Client: My target is a phosphopantetheine-binding protein from Streptomyces: MNQFQKVITDVLSDHFKVDRQLIHSDATFADIRFDSLVLVELALVLENELDIRVADGELRDHMTIAEAAELVAAKKAVL

My starting nanobody, numbered sequentially along the chain, is: EVQLVESGGGLVQAGGSLRLFCAASGFTVGDYLMAWLRQAPGKRREWVALIFRSGNTHYADSVKDRFTISRDNAKNTVSLQMNSLKPEDTAIYFCARLDDGGRLLWGQGTQVTVSS

Predicted starting complex, target first:
């Protein structure tokens, strides 16, 4: 599990009030009831927290927590 | 030993197409996030396309709708189809694997040069 999964988990729990028992690597954003509007907000929070760009539509409801962490890690690794 | 070997680069006229290949050894490409990165002279290395273990893909805005990343698990390869090429696509292209620690392993790269 990369370090960005911990960051995303903390954001989901602390900012979005998602129960931590629901936040695991294989959970999708749909599993935690995130719609497209909430995903836009998540993208903005991650941009601010991690100093990366997350375009509209890059976070999708079928993505898992692990996949979102991998996307973030890839964006940071290029910097 | 873990290796990534890129091929398929070359000189192409603007508007043309080119297909890059990445042969992996020492690991299964389907088990990792795989990526194409590029670096133009005097510029920072930038990501181009990602393919997740699930098969989901993501593209940089500058290449969206022109480039397609794909994976062949039977051949243990990743490829990048590049269409409607522009001079600004000129770069060394690297195939990369992202491990669980967030570290990239990349190959030696293949040069793509797009002439006007």
């Amino acid at each position: 599990m990369n370090q960005f999964q911990k960051v995303i988990t903390d954001v989901l729990s602390d900012h979005f009030k998602v129960d931590r028992q629901l936040i695991h690597s294989d959970a999708t954003f749909a599993d935690i009831r995130f719609d497209s509007l909430v995903l836009v907000e998540l993208a903005l929070v991650l941009e601010n927290e991690l100093d990366i760009r997350v375009a509209d539509g890059e976070l999708r409801d079928h993505m898992t927590i692990a996949e979102a962490a991998e996307l973030v890690a890839a964006k940071k690794a290029v910097l | 030993e873990v290796q990534l070997v890129e091929s398929g680069g070359g000189l192409v006229q603007a508007g043309g197409s080119l297909r890059l290949f990445c042969a992996a050894s020492g690991f299964t490409v389907g088990d990792y996030l795989m990526a194409w990165l590029r670096q133009a002279p005097g510029k920072r290395r930038e990501w181009v396309a990602l393919i997740f273990r699930s098969g989901n893909t993501h593209y940089a805005d500058s290449v969206k709708d022109r480039f397609t990343i794909s994976r062949d698990n039977a051949k243990n390869t990743v490829s990048l189809q590049m269409n409607s090429l522009k001079p600004e696509d000129t770069a060394i292209y690297f195939c990369a694997r992202l491990d669980d620690g967030g570290r990239l392993l990349w190959g030696q790269g293949t040069q793509v040069t797009v002439s006007s």

How does it sit?

Consultant: It has no convincing placement on the target, so no contacts can be assigned. Every structure and binding outcome here is computed, not measured.

Client: The first mutant changes the binder's arginine 53 to threonine, in CDR2.

Consultant: Arg53 has no established partner, and the substitution is expected to reduce affinity. The binder remains unplaced, so the start stays the running best.

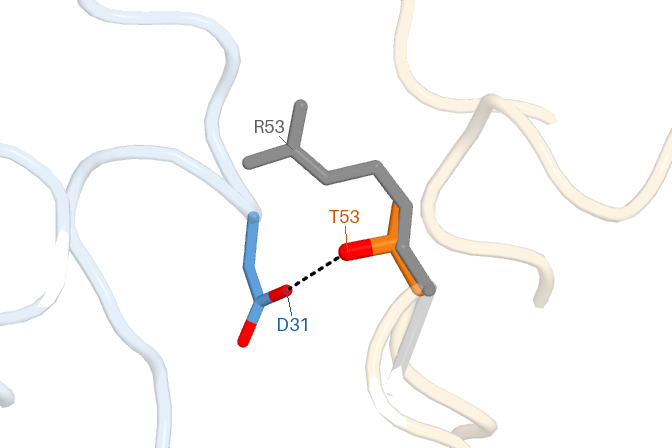
Arginine 53 to threonine with target Asp31, the old binder overlaid on the new pose; old side chains are gray, new ones orange and target residues blue. Each close-up shows one of several predicted models, with close polar atoms joined by dashes; a bond that most other predictions lack is treated as absent in the text.

Client: What about leucine 98 to tyrosine with leucine 104 to valine, in CDR3?

Consultant: Neither leucine has known contacts. Together the substitutions are expected to reduce affinity, with no reliable pose to show why.

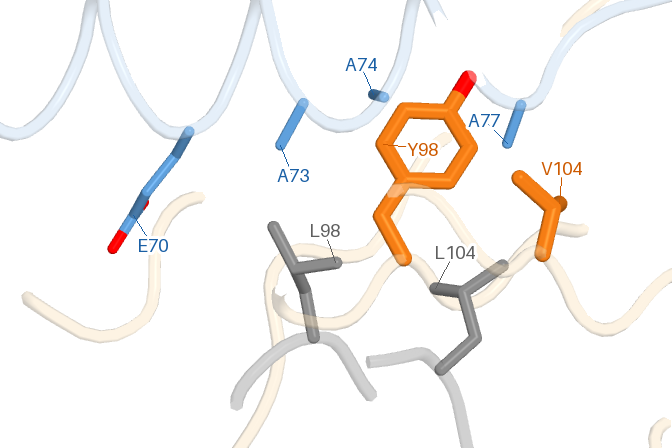
Leucine 98 to tyrosine and leucine 104 to valine, with target Glu70, Ala73, Ala74 and Ala77.

Client: And serine 54 to histidine plus asparagine 56 to histidine?

Consultant: These small polar CDR2 residues have no defined partners. Reduced affinity is expected with the two bulkier rings, and placement stays uncertain.

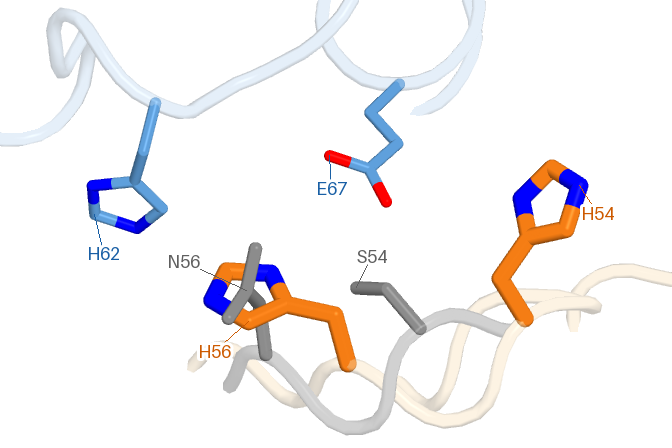
Serine 54 and asparagine 56 to histidine, with target His62 and Glu67.

Client: Take aspartate 100 to leucine with leucine 104 to isoleucine.

Consultant: Both lie in CDR3, without assigned contacts. The pair is expected to reduce affinity; this more hydrophobic loop finds no definite site.

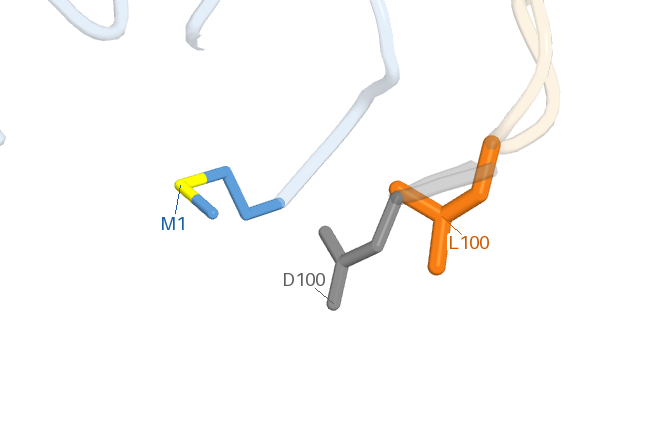
Aspartate 100 to leucine, with target Met1.

Client: How about leucine 104 to proline?

Consultant: Leu104 has no identifiable partner, and the mutant is expected to reduce affinity. Proline restricts the backbone, but without a dependable pose the cause is unclear.

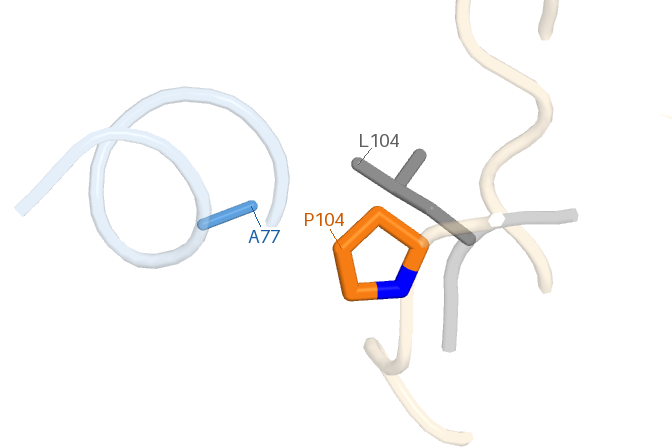
Leucine 104 to proline, with target Ala77.

Client: Suppose we change arginine 53 to valine.

Consultant: That trades a charge with no assigned contact for a small hydrocarbon branch. We expect reduced affinity, and the binder still does not settle.

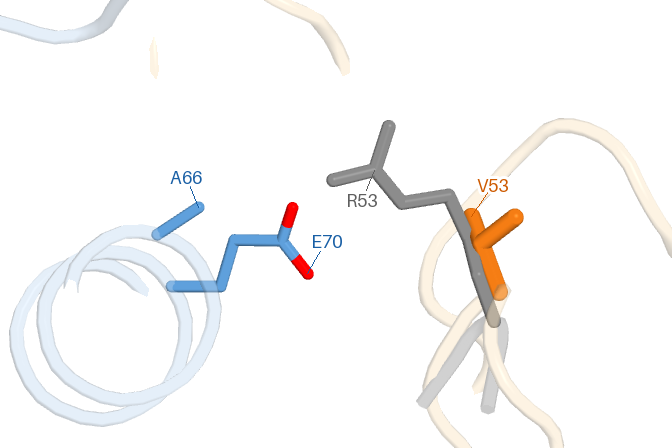
Arginine 53 to valine, with target Ala66 and Glu70.

Client: What of threonine 28 to proline and glycine 30 to arginine in CDR1, with arginine 53 to threonine?

Consultant: None of the original residues has known contacts. The combination is expected to reduce affinity, and yields no trustworthy pose that could apportion blame.

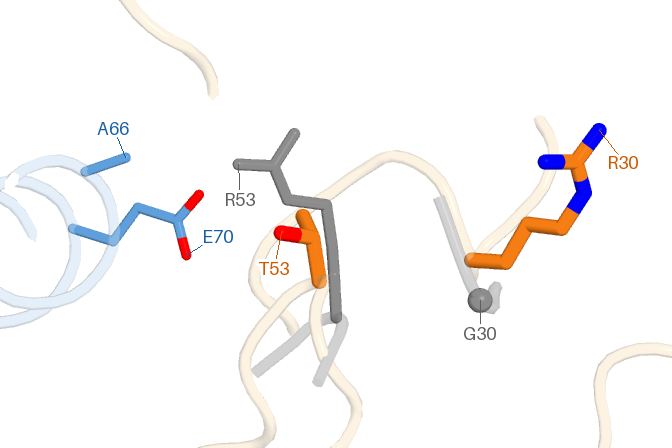
Glycine 30 to arginine and arginine 53 to threonine, with target Ala66 and Glu70.

Client: And aspartate 100 to leucine alone?

Consultant: Asp100 has no established partner. Replacing it is expected to reduce affinity even without Ile104, though the unresolved pose offers no explanation.

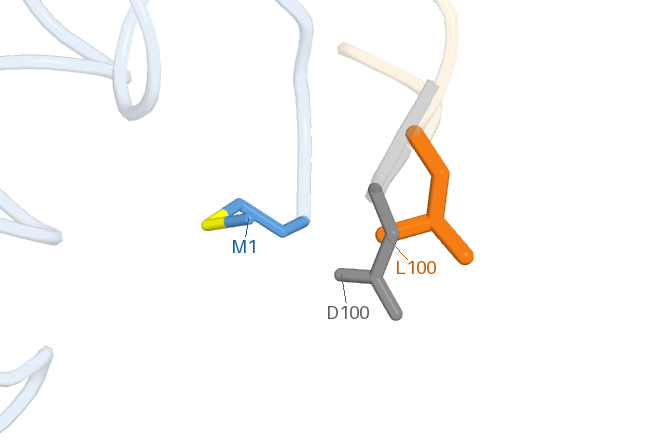
Aspartate 100 to leucine, with target Met1.

Client: Does arginine 53 to tryptophan change things?

Consultant: An aromatic ring replaces the unassigned arginine and is expected to reduce affinity. Like threonine and valine, it leaves the starting binder unanchored.

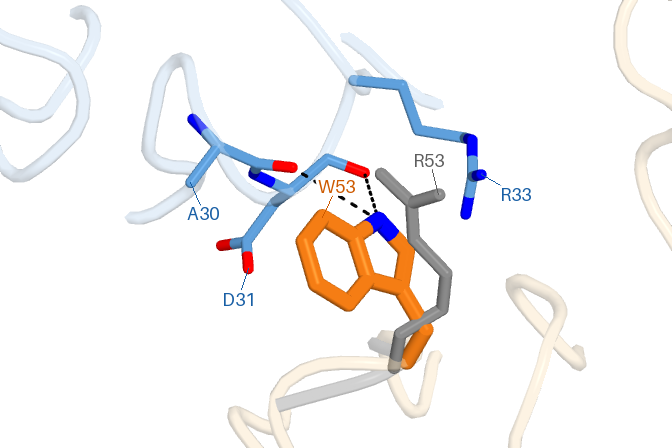
Arginine 53 to tryptophan with target Ala30, Asp31 and Arg33, the old binder overlaid on the new pose.

Client: Consider leucine 33 to glutamate in CDR1, with phenylalanine 52 to leucine in CDR2.

Consultant: Neither hydrophobic residue has defined contacts. This mutant is expected to reduce affinity. No clear pose emerges, so the added charge and lost ring cannot be judged separately.

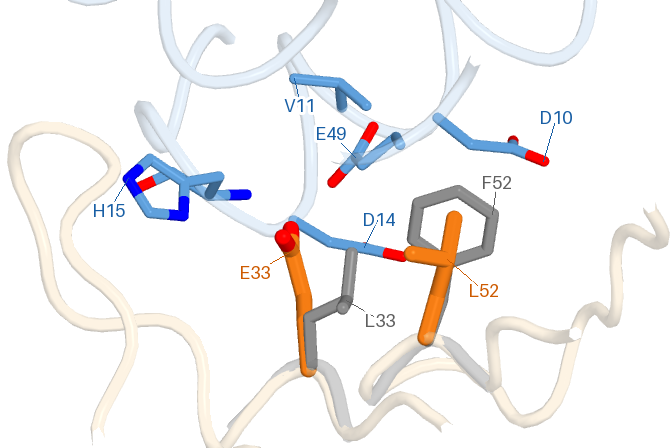
Leucine 33 to glutamate and phenylalanine 52 to leucine with target Asp10, Val11, Asp14, His15 and Glu49, the old binder overlaid on the new pose.

Client: What about serine 54 to arginine?

Consultant: Ser54 has no assigned partner. Arginine is expected to enhance affinity, making this the running best. A pose emerges, with Arg54 forming a salt bridge to target Glu67 and a hydrogen bond to the backbone of target His62. Its long, positive side chain plausibly anchors CDR2 on this acidic patch.

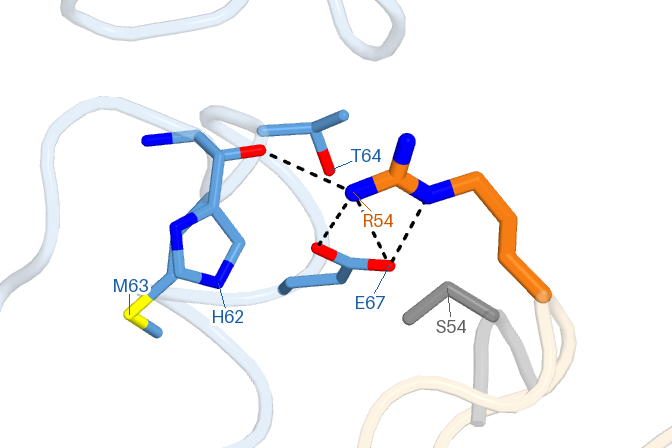
Serine 54 to arginine, with target His62, Met63, Thr64 and Glu67.

Client: On that background, glycine 30 to serine and threonine 57 to proline?

Consultant: Neither position touches the target consistently. Enhanced affinity is expected, so both join the running best. The new residues make no lasting contacts either. Both restrict backbone freedom and might steady the loops, but their contributions cannot be separated.

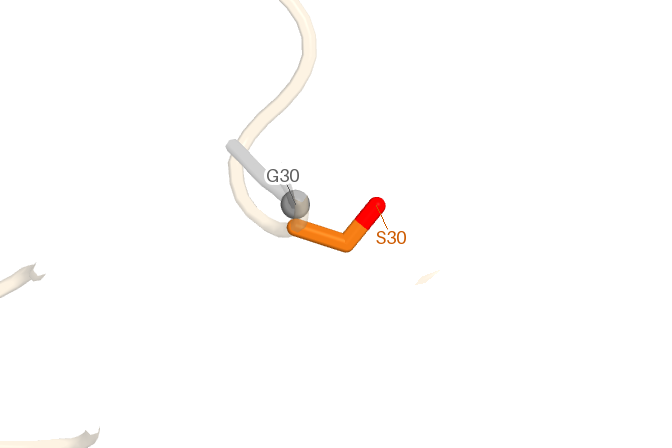
Glycine 30 to serine, with no target residue close enough to draw.

Client: What does arginine 53 to threonine do here?

Consultant: Binder Arg53 now forms a salt bridge with target Glu70. The substitution is expected to reduce affinity greatly, and the pose becomes unreliable. This version of the loop may depend on that charge pair.

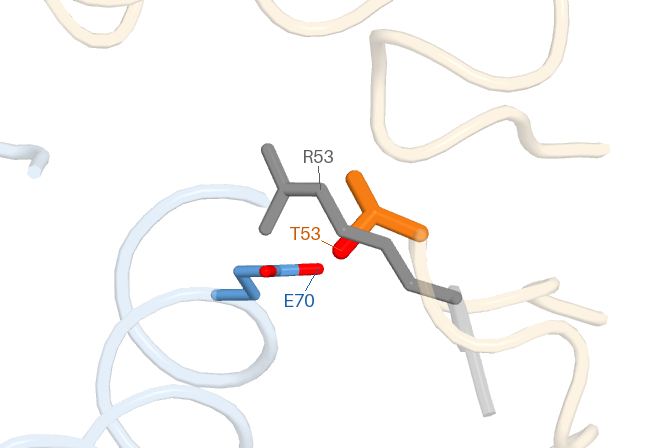
Arginine 53 to threonine, with target Glu70.

Client: And threonine 28 to proline, arginine 53 to threonine and arginine 54 to serine together?

Consultant: Thr28 has no regular contact, Arg53 pairs with target Glu70, and Arg54 holds target Glu67 and the His62 backbone. The trio is expected to enhance affinity and becomes the running best.

Pro28 also lacks steady contact. Thr53 hydrogen-bonds to target Glu70, including through backbone, and Ser54 to target Glu67. Binder Phe52 gains packing against target Glu70 and Leu71, while binder Leu98 trades target Glu70 for Ala74. Shorter side chains may let the surfaces fit closer, but no substitution earns the credit alone. Context matters: the earlier Pro28 and Thr53 mutant differs only in having Arg30 and Thr57, yet finds no secure pose.

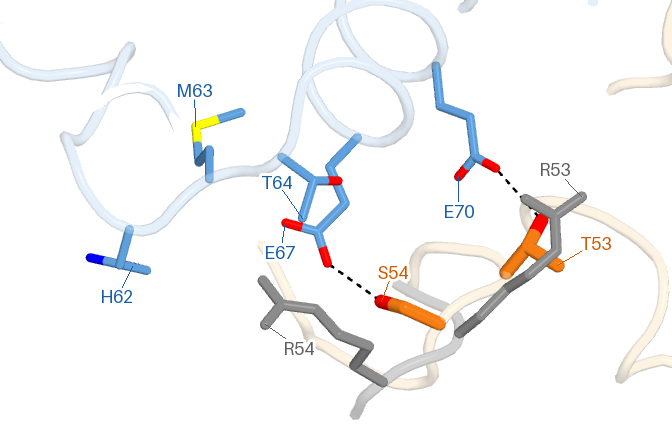
Arginine 53 to threonine and arginine 54 to serine, with target His62, Met63, Thr64, Glu67 and Glu70.

Client: How about phenylalanine 52 to tyrosine, leucine 98 to isoleucine and glycine 102 to leucine?

Consultant: Phe52 rests against target Glu67, Glu70 and Leu71, Leu98 against target Ala73 and Ala74, and Gly102 grazes target Ala77. A large reduction in affinity is expected, and the binder loses its definite placement. An added hydroxyl, shifted branching or extra bulk could each disturb a snug fit.

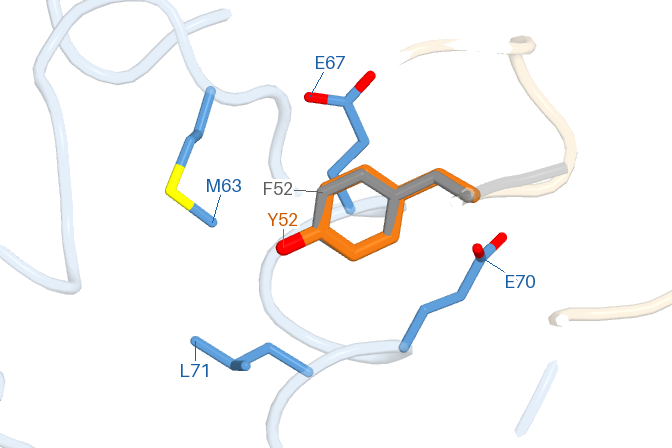
Phenylalanine 52 to tyrosine, with target Met63, Glu67, Glu70 and Leu71.

Client: What about glycine 102 to aspartate?

Consultant: This CDR3 glycine only brushes target Ala77. The substitution is expected to leave affinity about unchanged, so the running best keeps glycine. Asp102 lies against target Phe4, probably a poor partner for a carboxylate.

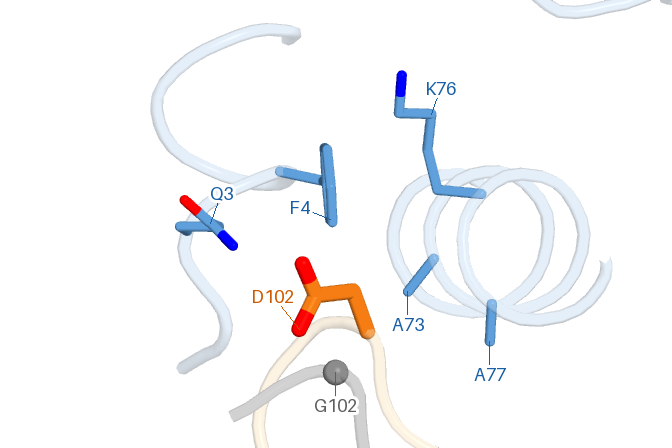
Glycine 102 to aspartate, with target Gln3, Phe4, Ala73, Lys76 and Ala77.

Client: And leucine 33 to phenylalanine with aspartate 100 to leucine?

Consultant: Leu33 sits against target Glu70 and Ala74, while Asp100 just reaches target Asn2. These substitutions are expected to reduce affinity sharply. The new residues keep the same partners, so the contacts don't explain it. Every mutant with Leu100 fares worse, but Phe33 may contribute too.

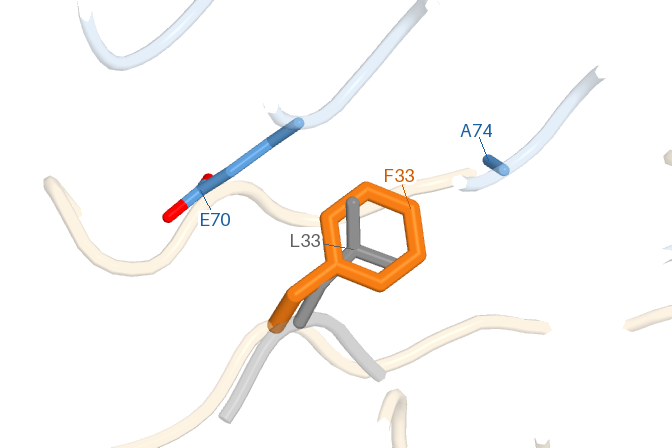
Leucine 33 to phenylalanine, with target Glu70 and Ala74.

Client: Which design is best overall?

Consultant: The one carrying Pro28, Ser30, Thr53 and Pro57, with Ser54 restored. It is expected to enhance affinity greatly over the start, though its interface is modelled with only moderate confidence: EVQLVESGGGLVQAGGSLRLFCAASGFPVSDYLMAWLRQAPGKRREWVALIFTSGNPHYADSVKDRFTISRDNAKNTVSLQMNSLKPEDTAIYFCARLDDGGRLLWGQGTQVTVSS

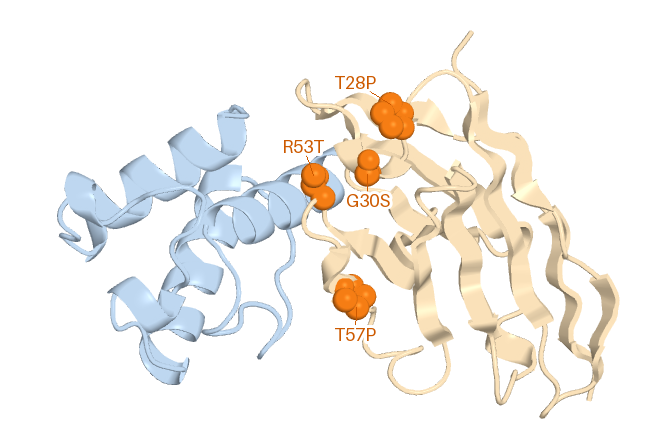
The whole final complex, target pale blue and binder pale orange, with side chains that differ from the start as orange spheres.

Client: So what does this target want from a binder?

Consultant: The predictions favor covering the target's helical face from Glu67 to Ala77. Its glutamates take hydrogen-bond donors: binder Thr53 for Glu70, Ser54 and Asn56 for Glu67, and His58 for Glu58 in a nearby loop. Arginines at binder positions 53 and 54 also serve, but the short polar pair is favored when accompanied by Pro28, Ser30 and Pro57.

The neighboring nonpolar surface suits hydrophobic side chains: binder Phe52 on target Leu71, Leu33 and Leu98 around target Ala74, Leu104 on target Ala77 and Val78, and framework Leu37 on Val78. Binder Lys64 sits near target Arg60, a possible repulsion that remains untested.

The predictions argue against leucine at binder position 100, against removing Arg53 in isolation, and against reshaping the hydrophobic residues, although most of that last evidence comes from combined substitutions.